# Exploring a minibinder for L-fucose mutarotase

The target is L-fucose mutarotase from the Terrabacteria group.

Target sequence: MLYGPMTHPQFLRALAAAGHGSKILLADANYPHTTGVNPRCELISLNLAPGLLDVSQVLDVLKRTIPIERAEIMTPAPDADPVEIPIHDEFRAALPGVEFGEISRWDFYDAAREENVGIIVATGEQRLYGNLLLTVGVRQPGE

Starting binder: SEDEKEREEILAEFREVAKEFFAFMKELAAEGNDEKNAEIFMAFLSFTTELKEALEELDFEEARQLVEDFKARLEEEKQ

Predicted starting complex, target first:
């Protein structure tokens, strides 16, 4: 019998294997979850219904579970019409002290396929450009 | 259809349970109980994955049971 209540064994296994510098993609509902990552990336499917779960919900708990040193957000392609992206303000507010980078949409797909992206979490996030690429930081002794 | 109605009813219940769950998660975070926070979060993710599978298989009896079981778990954890 396992100690403690039932858990999400795939996600726990993937998180335990993640090390400093590995990346986790929290993907919105529009992201191509199976083809927009490298073949070794673990897919965690939490996209149950529109808007549920959303990226901010997953982020709120994930940030208390692992150290995060960098976050990268998807911005529109350079030739796209301007659009408000309120979810990016929400991400920045949720991650005080974390370095943020911006990657334009097409380059973001390339970044998400890099071999150090080990986990993709598929969400029901409906807000535009809601993809968040997180870099796992260093755990300090005795944290 | 009947299946769509069943699915929507169950999803409505899930939305209410999820709302209650995330409110509880904020309480745990405020108390600094990171171990219980992580434990219950993983249980919720497992529940969500199992519910998704049950709904895809049109197993509405199992889907309802999953929702009721997690709701009961959540109430117990709040005690």
């Amino acid at each position: 019998m396992l100690y403690g209540p039932m858990t999400h064994p795939q996600f726990l296994r993937a998180l335990a294997a993640a090390g400093h510098g590995s990346k986790i993609l929290l993907a919105d509902a529009n992201y191509p979850h199976t083809t927009g990552v490298n073949p070794r990336c673990e897919l965690i499917s939490l996209n149950l219904a529109p808007g549920l779960l959303d990226v901010s919900q997953v982020l709120d708990v994930l940030k208390r579970t692992i150290p995060i040193e960098r976050a990268e957000i998807m911005t529109p392609a350079p030739d796209a019409d301007p659009v408000e992206i309120p979810i990016h303000d929400e991400f920045r507010a949720a991650l005080p002290g974390v370095e943020f980078g911006e990657i334009s949409r097409w380059d973001f797909y390339d970044a998400a396929r890099e071999e150090n992206v080990g986990i993709i979490v598929a969400t029901g996030e409906q807000r535009l450009y809601g993809n968040l690429l997180l870099t796992v930081g260093v755990r300090q002794p005795g944290e | 259809s009947e299946d769509e109605k069943e699915r929507e009813e169950i999803l409505a219940e899930f939305r209410e349970v999820a709302k209650e769950f995330f409110a509880f998660m904020k309480e745990l975070a405020a108390e600094g109980n990171d171990e219980k926070n992580a434990e219950i979060f993983m249980a919720f993710l497992s529940f969500t994955t199992e519910l998704k599978e049950a709904l895809e298989e049109l197993d509405f009896e199992e889907a309802r049971q999953l929702v009721e079981d997690f709701k009961a778990r959540l109430e117990e954890e709040k005690q």

Every structure and binding effect described here is predicted, not measured.

## Round 1

The binder's Leu45 rests against target His8, Phe11 and Leu46, and its Thr48 against target Leu48. What happens if we change Leu45 to Asn and Thr48 to Asn?

The pair is expected to reduce affinity greatly. No reliable binding arrangement emerges, perhaps because polar amides are costly to bury against this greasy surface.

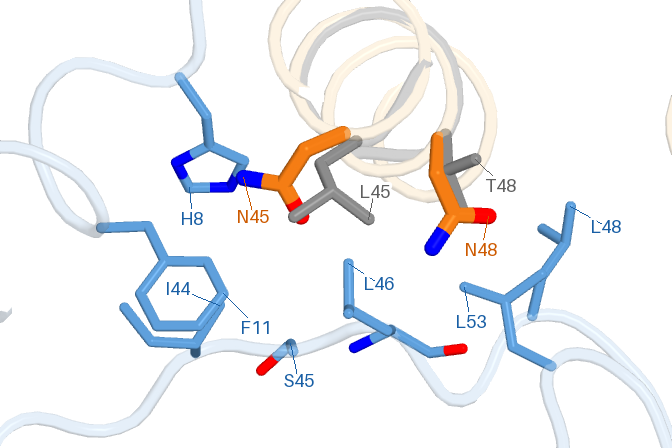
Leu45 to Asn and Thr48 to Asn, overlaid on the earlier pose near target Phe11 and Leu48, with old side chains gray, new ones orange and target residues blue. The close-ups each come from a single predicted structure, whose polar contacts are dashed; the text counts only contacts that most of the models share.

## Round 2

Binder Thr48 and Leu51 both touch target Leu48. How do Thr48 to Val and Leu51 to Trp fare?

They are expected to reduce affinity. The binder's placement becomes uncertain; the bulky tryptophan may not fit.

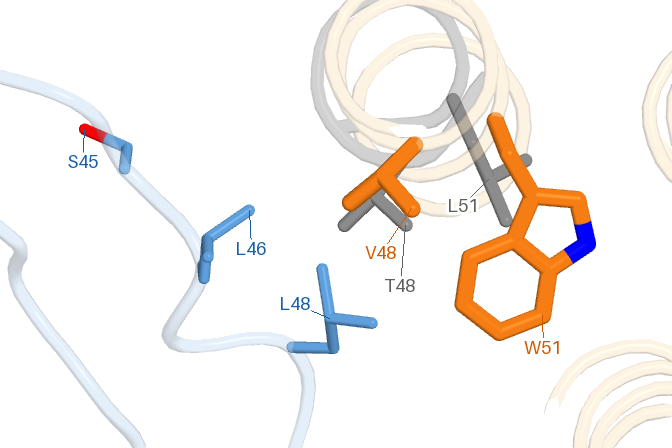
Thr48 to Val and Leu51 to Trp near target Leu46 and Leu48.

## Round 3

What if Thr48 to Val, beside target Leu48, comes instead with Arg73 to Tyr, replacing a residue that grazes target Met6?

This combination is expected to enhance affinity and becomes the best design so far. Val48 touches target Leu46 and Leu48, while Tyr73 makes no lasting contact. Trading a hydroxyl for a methyl plausibly suits those leucines, though neither substitution is tested alone.

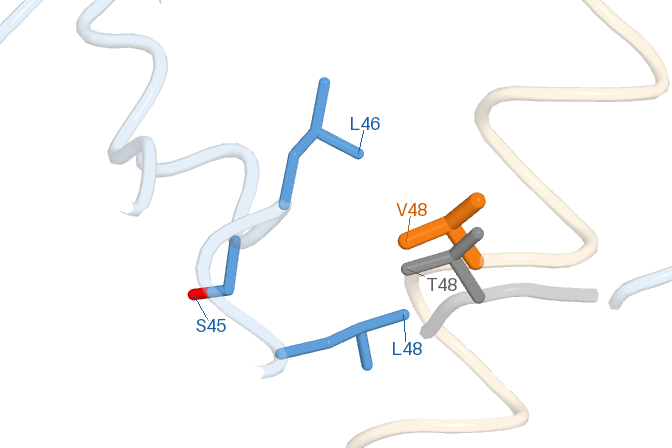
Thr48 to Val beside target Ser45, Leu46 and Leu48.

## Round 4

Binder Thr49 now only brushes target His8, Ser45 and Leu46. What would you expect from Thr49 to Pro, within a helix?

It is expected to enhance affinity greatly, and is kept. Pro49 settles against target Leu46. Proline often disrupts helices, but here the fit of its compact, nonpolar ring may outweigh that cost.

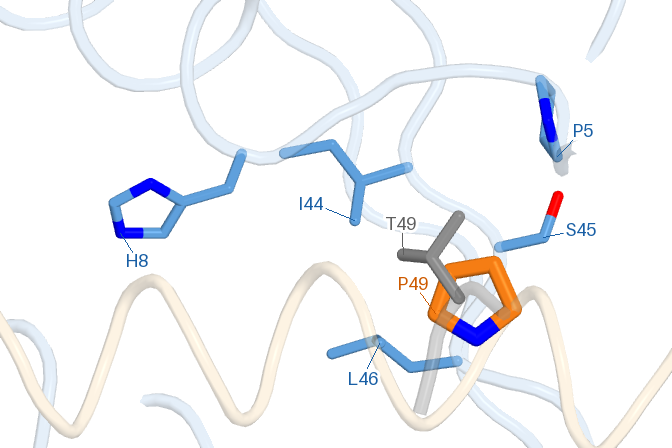
Thr49 to Pro near target His8 and Leu46.

## Round 5

Binder Leu45 lies against target Phe11, Ile44 and Leu46, while Glu57 has no regular partner. What follows from Leu45 to Gln and Glu57 to Leu?

A large reduction in affinity is expected. Gln45 retains only target Ile44, Leu57 finds no partner, and the binder shifts, losing its Phe41 contacts. As in round 1, an amide seems a poor replacement for this leucine.

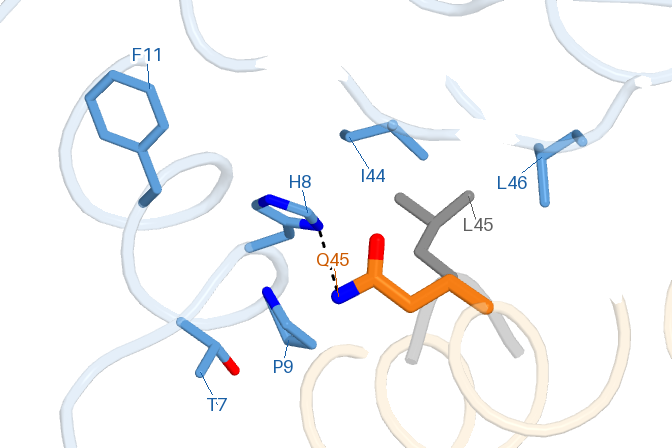
Leu45 to Gln among target Phe11, Ile44 and Leu46.

## Round 6

Binder Phe22 meets target Leu53, Gln57 and Val61; binder Phe41 meets target Val61, Leu62 and Thr65. What do Phe22 to Trp and Phe41 to Tyr bring?

They are expected to reduce affinity sharply. Trp22 loses target Leu53, while Tyr41 hydrogen-bonds to target Arg64 but leaves Leu62 and Thr65. The binder moves, possibly to accommodate the larger side chains.

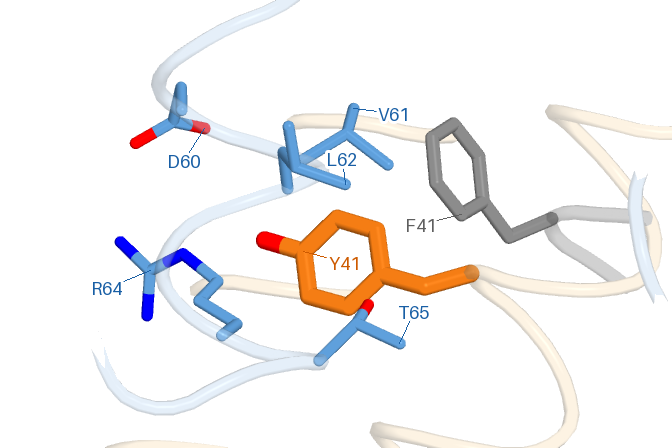
Phe41 to Tyr near target Val61, Leu62, Arg64 and Thr65.

## Round 7

Binder Asp34 forms a salt bridge with target Arg139. Binder Met42 touches target His8, Phe11 and Leu12, and binder Val48 touches target Leu46 and Leu48. What about Asp34 to Glu, Met42 to Gln and Val48 to Met?

The trio is expected to reduce affinity. The bridge survives and Met48 adds target Leu53, but Gln42 keeps only target Leu12. The lost packing may outweigh the gain.

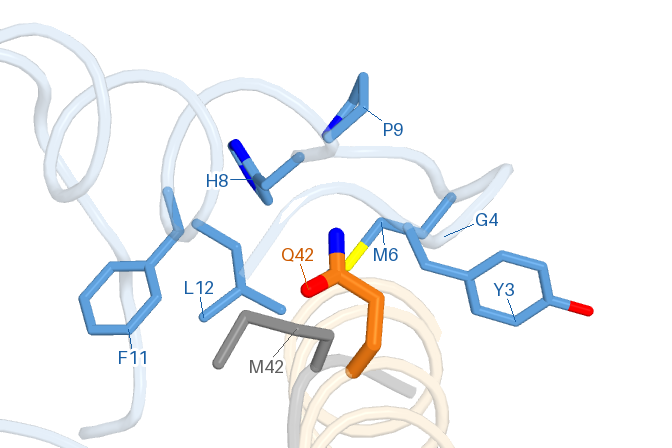
Met42 to Gln near target His8, Phe11 and Leu12.

## Round 8

Binder Glu39 skims target His8, and binder Phe44 leans on target Leu53. Do Glu39 to Asp and Phe44 to Leu matter?

Together they are expected to reduce affinity greatly. Asp39 has no stable contact. Leu44 still reaches target Leu53, but binder Phe14 no longer does, so the ring at 44 may support neighboring packing.

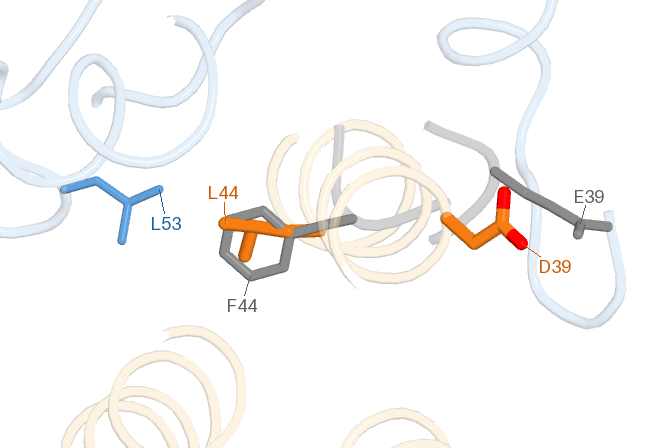
Phe44 to Leu and Glu39 to Asp, with target Leu53.

## Round 9

Binder Phe14 covers target Leu48, Leu52 and Leu53, and binder Phe22 spans target Leu53, Gln57 and Val61. Where do Phe14 to Lys and Phe22 to Ile lead?

Expected affinity falls steeply. The complex cannot be modelled with confidence; burying a charge among leucines is one plausible cause.

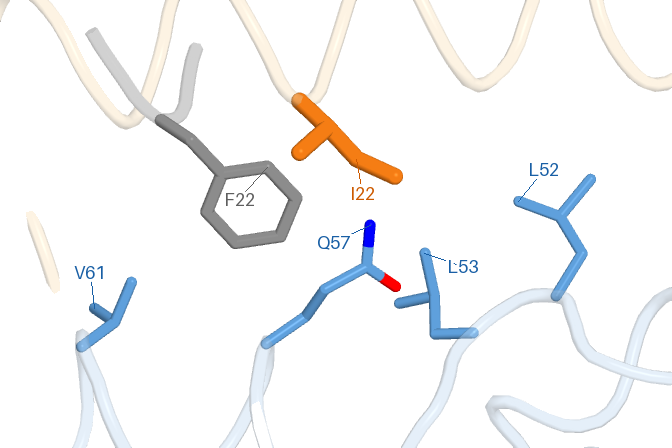
Phe22 to Ile, overlaid on the earlier pose near target Leu53, Gln57 and Val61.

## Round 10

Return to binder Met42, on target His8, Phe11 and Leu12, and binder Val48, on target Leu46 and Leu48. How about Met42 to Tyr and Val48 to Tyr?

These are expected to reduce affinity severely. Tyr48 hydrogen-bonds to the target backbone at Leu46, Leu48 and Leu52, but Tyr42 holds only target Leu12, and binder Phe14 and Phe41 lose contacts. The added bulk probably drives the accompanying shift in pose.

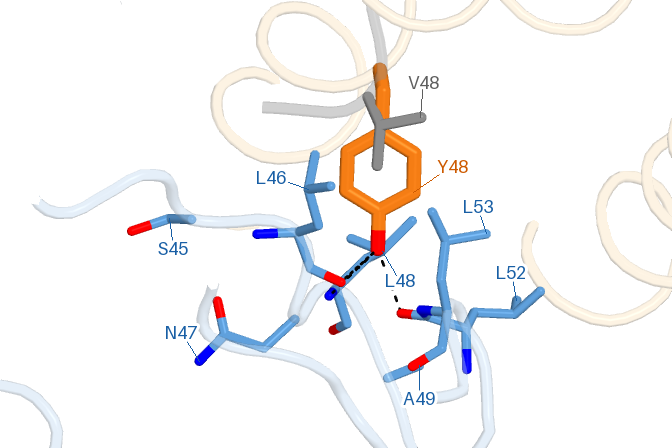
Val48 to Tyr beside target Leu46, Leu48 and Leu52.

## Round 11

Binder Lys52 lies along target Ser45, Asn47 and Leu48. What if Lys52 to Tyr accompanies Met42 to Thr, at the target's His8, Phe11 and Leu12 patch?

Affinity is expected to drop greatly. Tyr52 keeps the same neighbors, but Thr42 retains only target Leu12 and the binder shifts. Threonine may be too short to span the patch.

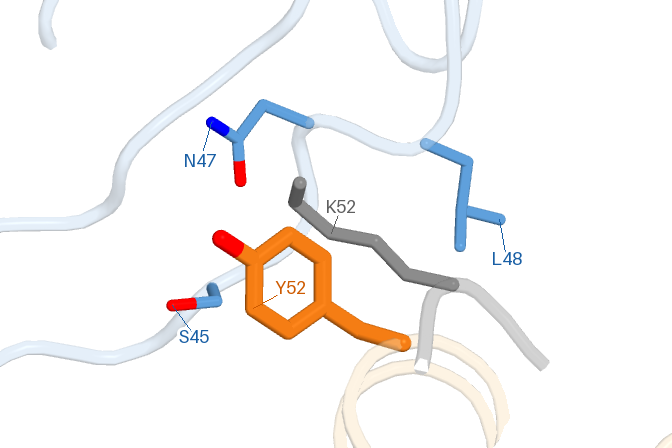
Lys52 to Tyr along target Ser45, Asn47 and Leu48.

## Round 12

Binder Asn37 lightly touches target Arg64 and Thr65. What comes of Asn37 to Gln with Lys52 to Met, beside target Ser45, Asn47 and Leu48?

The pair is expected to reduce affinity greatly. No dependable pose results, so contacts cannot explain the loss.

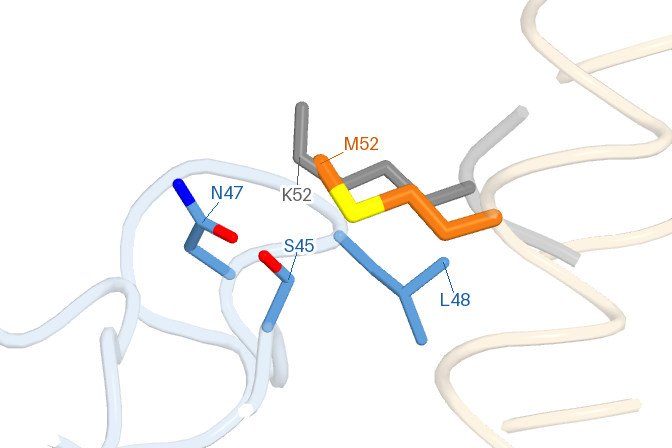
Lys52 to Met near target Ser45, Asn47 and Leu48.

## Round 13

Like Asn37 at target Arg64 and Thr65, binder Ser46 makes only glancing contact, with target Thr7 and His8. How do Asn37 to Leu and Ser46 to Asp compare?

They are expected to enhance affinity, and both carry forward. Leu37 packs against target Arg64, Asp46 meets target His8, and binder Lys52 hydrogen-bonds to the backbone of target Asn47. Firmer contact at either substituted site could contribute.

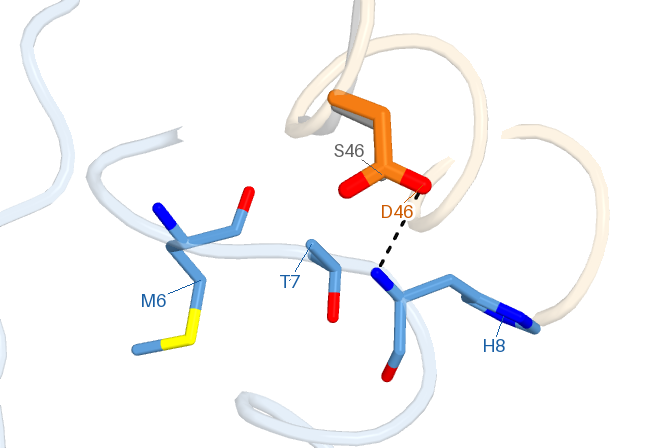
Ser46 to Asp beside target Thr7 and His8.

## Round 14

Binder Phe41 sits on target Val61, Leu62 and Thr65, and binder Pro49 on target Leu46. What is your guess for Phe41 to Val and Pro49 to Ser?

Reduced affinity is expected. The binder repositions, Val41 loses target Leu62, and Ser49 trades target Leu46 for Phe11. Removing either ring may loosen the fit.

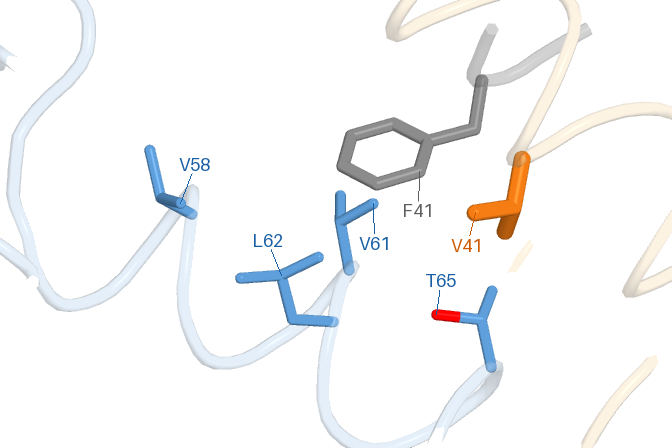
Phe41 to Val near target Val61, Leu62 and Thr65.

## Round 15

Binder Ala29 touches target Arg64, binder Met42 covers target His8, Phe11 and Leu12, and binder Glu53 has no consistent partner. What happens with Ala29 to Asp, Met42 to Phe and Glu53 to His?

The set is expected to enhance affinity and becomes the best design so far. Asp29 forms a salt bridge with target Arg64, Phe42 contacts target His8 and Phe11, and His53 stays unengaged. Charge pairing and aromatic packing may both help.

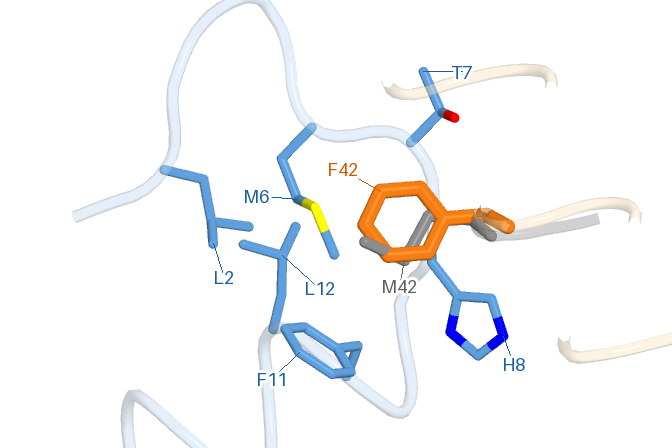
Met42 to Phe beside target His8 and Phe11.

## Round 16

Binder Ala38 makes no sustained contact, while Phe42 rests on target His8 and Phe11. What do Ala38 to Glu and Phe42 to Glu do?

They are expected to leave affinity about unchanged, and are not kept. Glu38 forms salt bridges with target Arg13 and Arg139, and Glu42 hydrogen-bonds to the backbone of target Phe11 and Leu12. The cost of stripping water from these charges may cancel the gains.

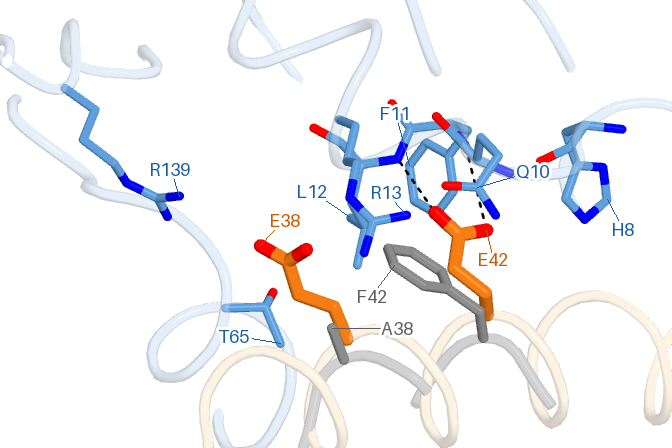
Ala38 to Glu and Phe42 to Glu near target Phe11, Leu12, Arg13 and Arg139.

## Round 17

Binder Glu39 now lacks a steady partner. What does Glu39 to Asp do alone?

Essentially no change in affinity is expected, so Glu39 stays. Asp39 is likewise unengaged. This points to Phe44 to Leu as the likely liability in round 8, although the surrounding design has since changed.

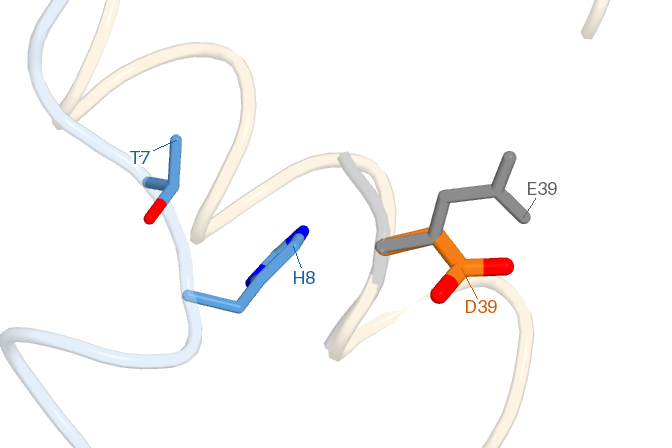
Glu39 to Asp, with target Thr7 and His8.

## Round 18

Binder Phe21 touches target Val61, and binder Asp34 pairs with target Arg139. How do Phe21 to Leu and Asp34 to Lys turn out?

They are expected to reduce affinity. Leu21 loses its contact, and Lys34 exchanges the salt bridge for a hydrogen bond to the backbone of target Arg64. Either loss could be responsible.

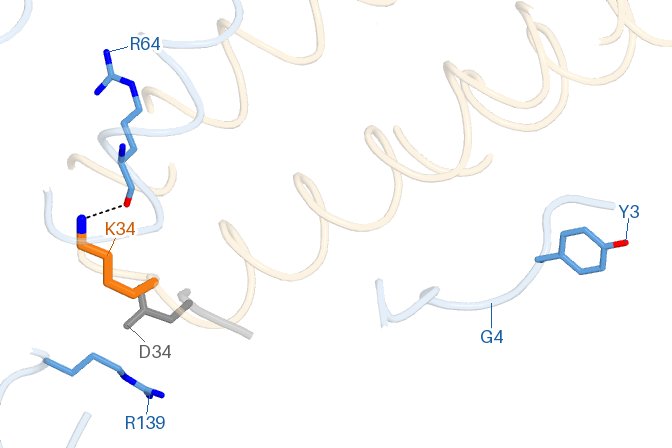
Asp34 to Lys near target Arg64 and Arg139.

## Round 19

Binder Phe41 contacts target Val61, Leu62 and Thr65, and binder Phe42 contacts target His8 and Phe11. What results from Phe41 to Leu and Phe42 to Leu?

Affinity is expected to fall. The binder shifts, leaving Leu41 on target Val61 and Arg64, and Leu42 on target Leu12. Shape apparently matters here as well as hydrophobicity.

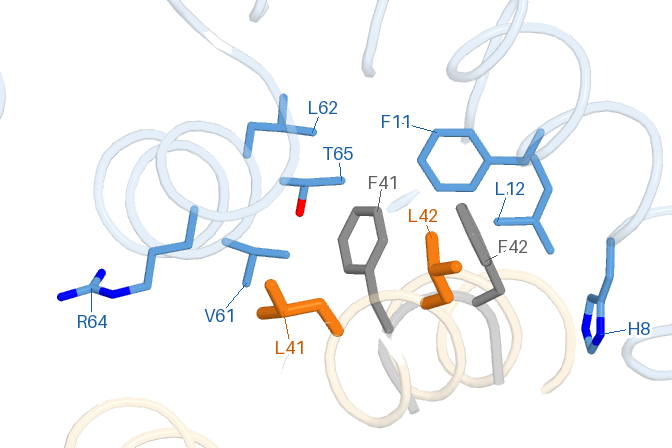
Phe41 to Leu and Phe42 to Leu near target Phe11, Leu12, Val61 and Arg64.

## The resulting design

The best design overall comes from round 15, with predicted affinity far above that of the start. It carries Ala29 to Asp, Asn37 to Leu, Met42 to Phe, Ser46 to Asp, Thr48 to Val, Thr49 to Pro, Glu53 to His and Arg73 to Tyr.

Final binder: SEDEKEREEILAEFREVAKEFFAFMKELDAEGNDEKLAEIFFAFLDFVPELKHALEELDFEEARQLVEDFKAYLEEEKQ

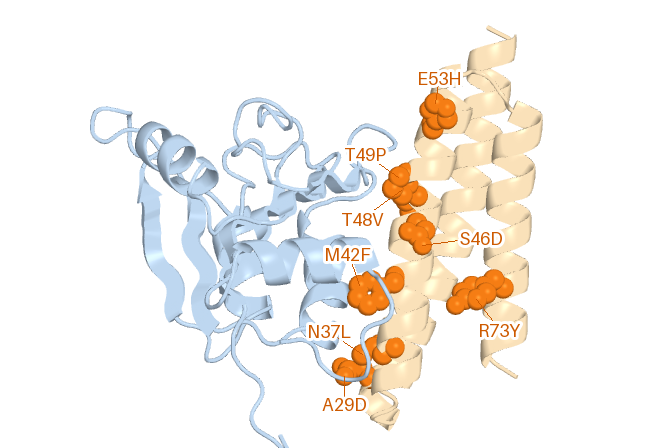
The final complex, with the target pale blue, the binder pale orange and side chains that differ from the start as orange spheres.

## What does this target want?

The predictions favor a closely fitted hydrophobic face. Binder Phe14, Phe44, Leu45, Val48, Pro49 and Leu51 cover the target's leucine-rich stretch from Leu46 to Leu53, while binder Phe21, Phe22 and Phe41 gather around target Val61. Only Pro49 shows its benefit in isolation; the other preferences are inferred from combinations.

Around that face, the favored binder pairs Asp29 and Asp34 with target Arg64 and Arg139, sets Leu37 against target Arg64, and keeps Lys52 by target Asn47. Binder Phe42 and Asp46 engage target His8, though Glu42 is tolerated alongside Glu38.

The predictions argue against amides at binder position 45, charge at 14, bulky residues at 48 or 51, and replacing Phe41 or Phe44. New hydrogen bonds are not expected to repay a change that dislodges the hydrophobic packing.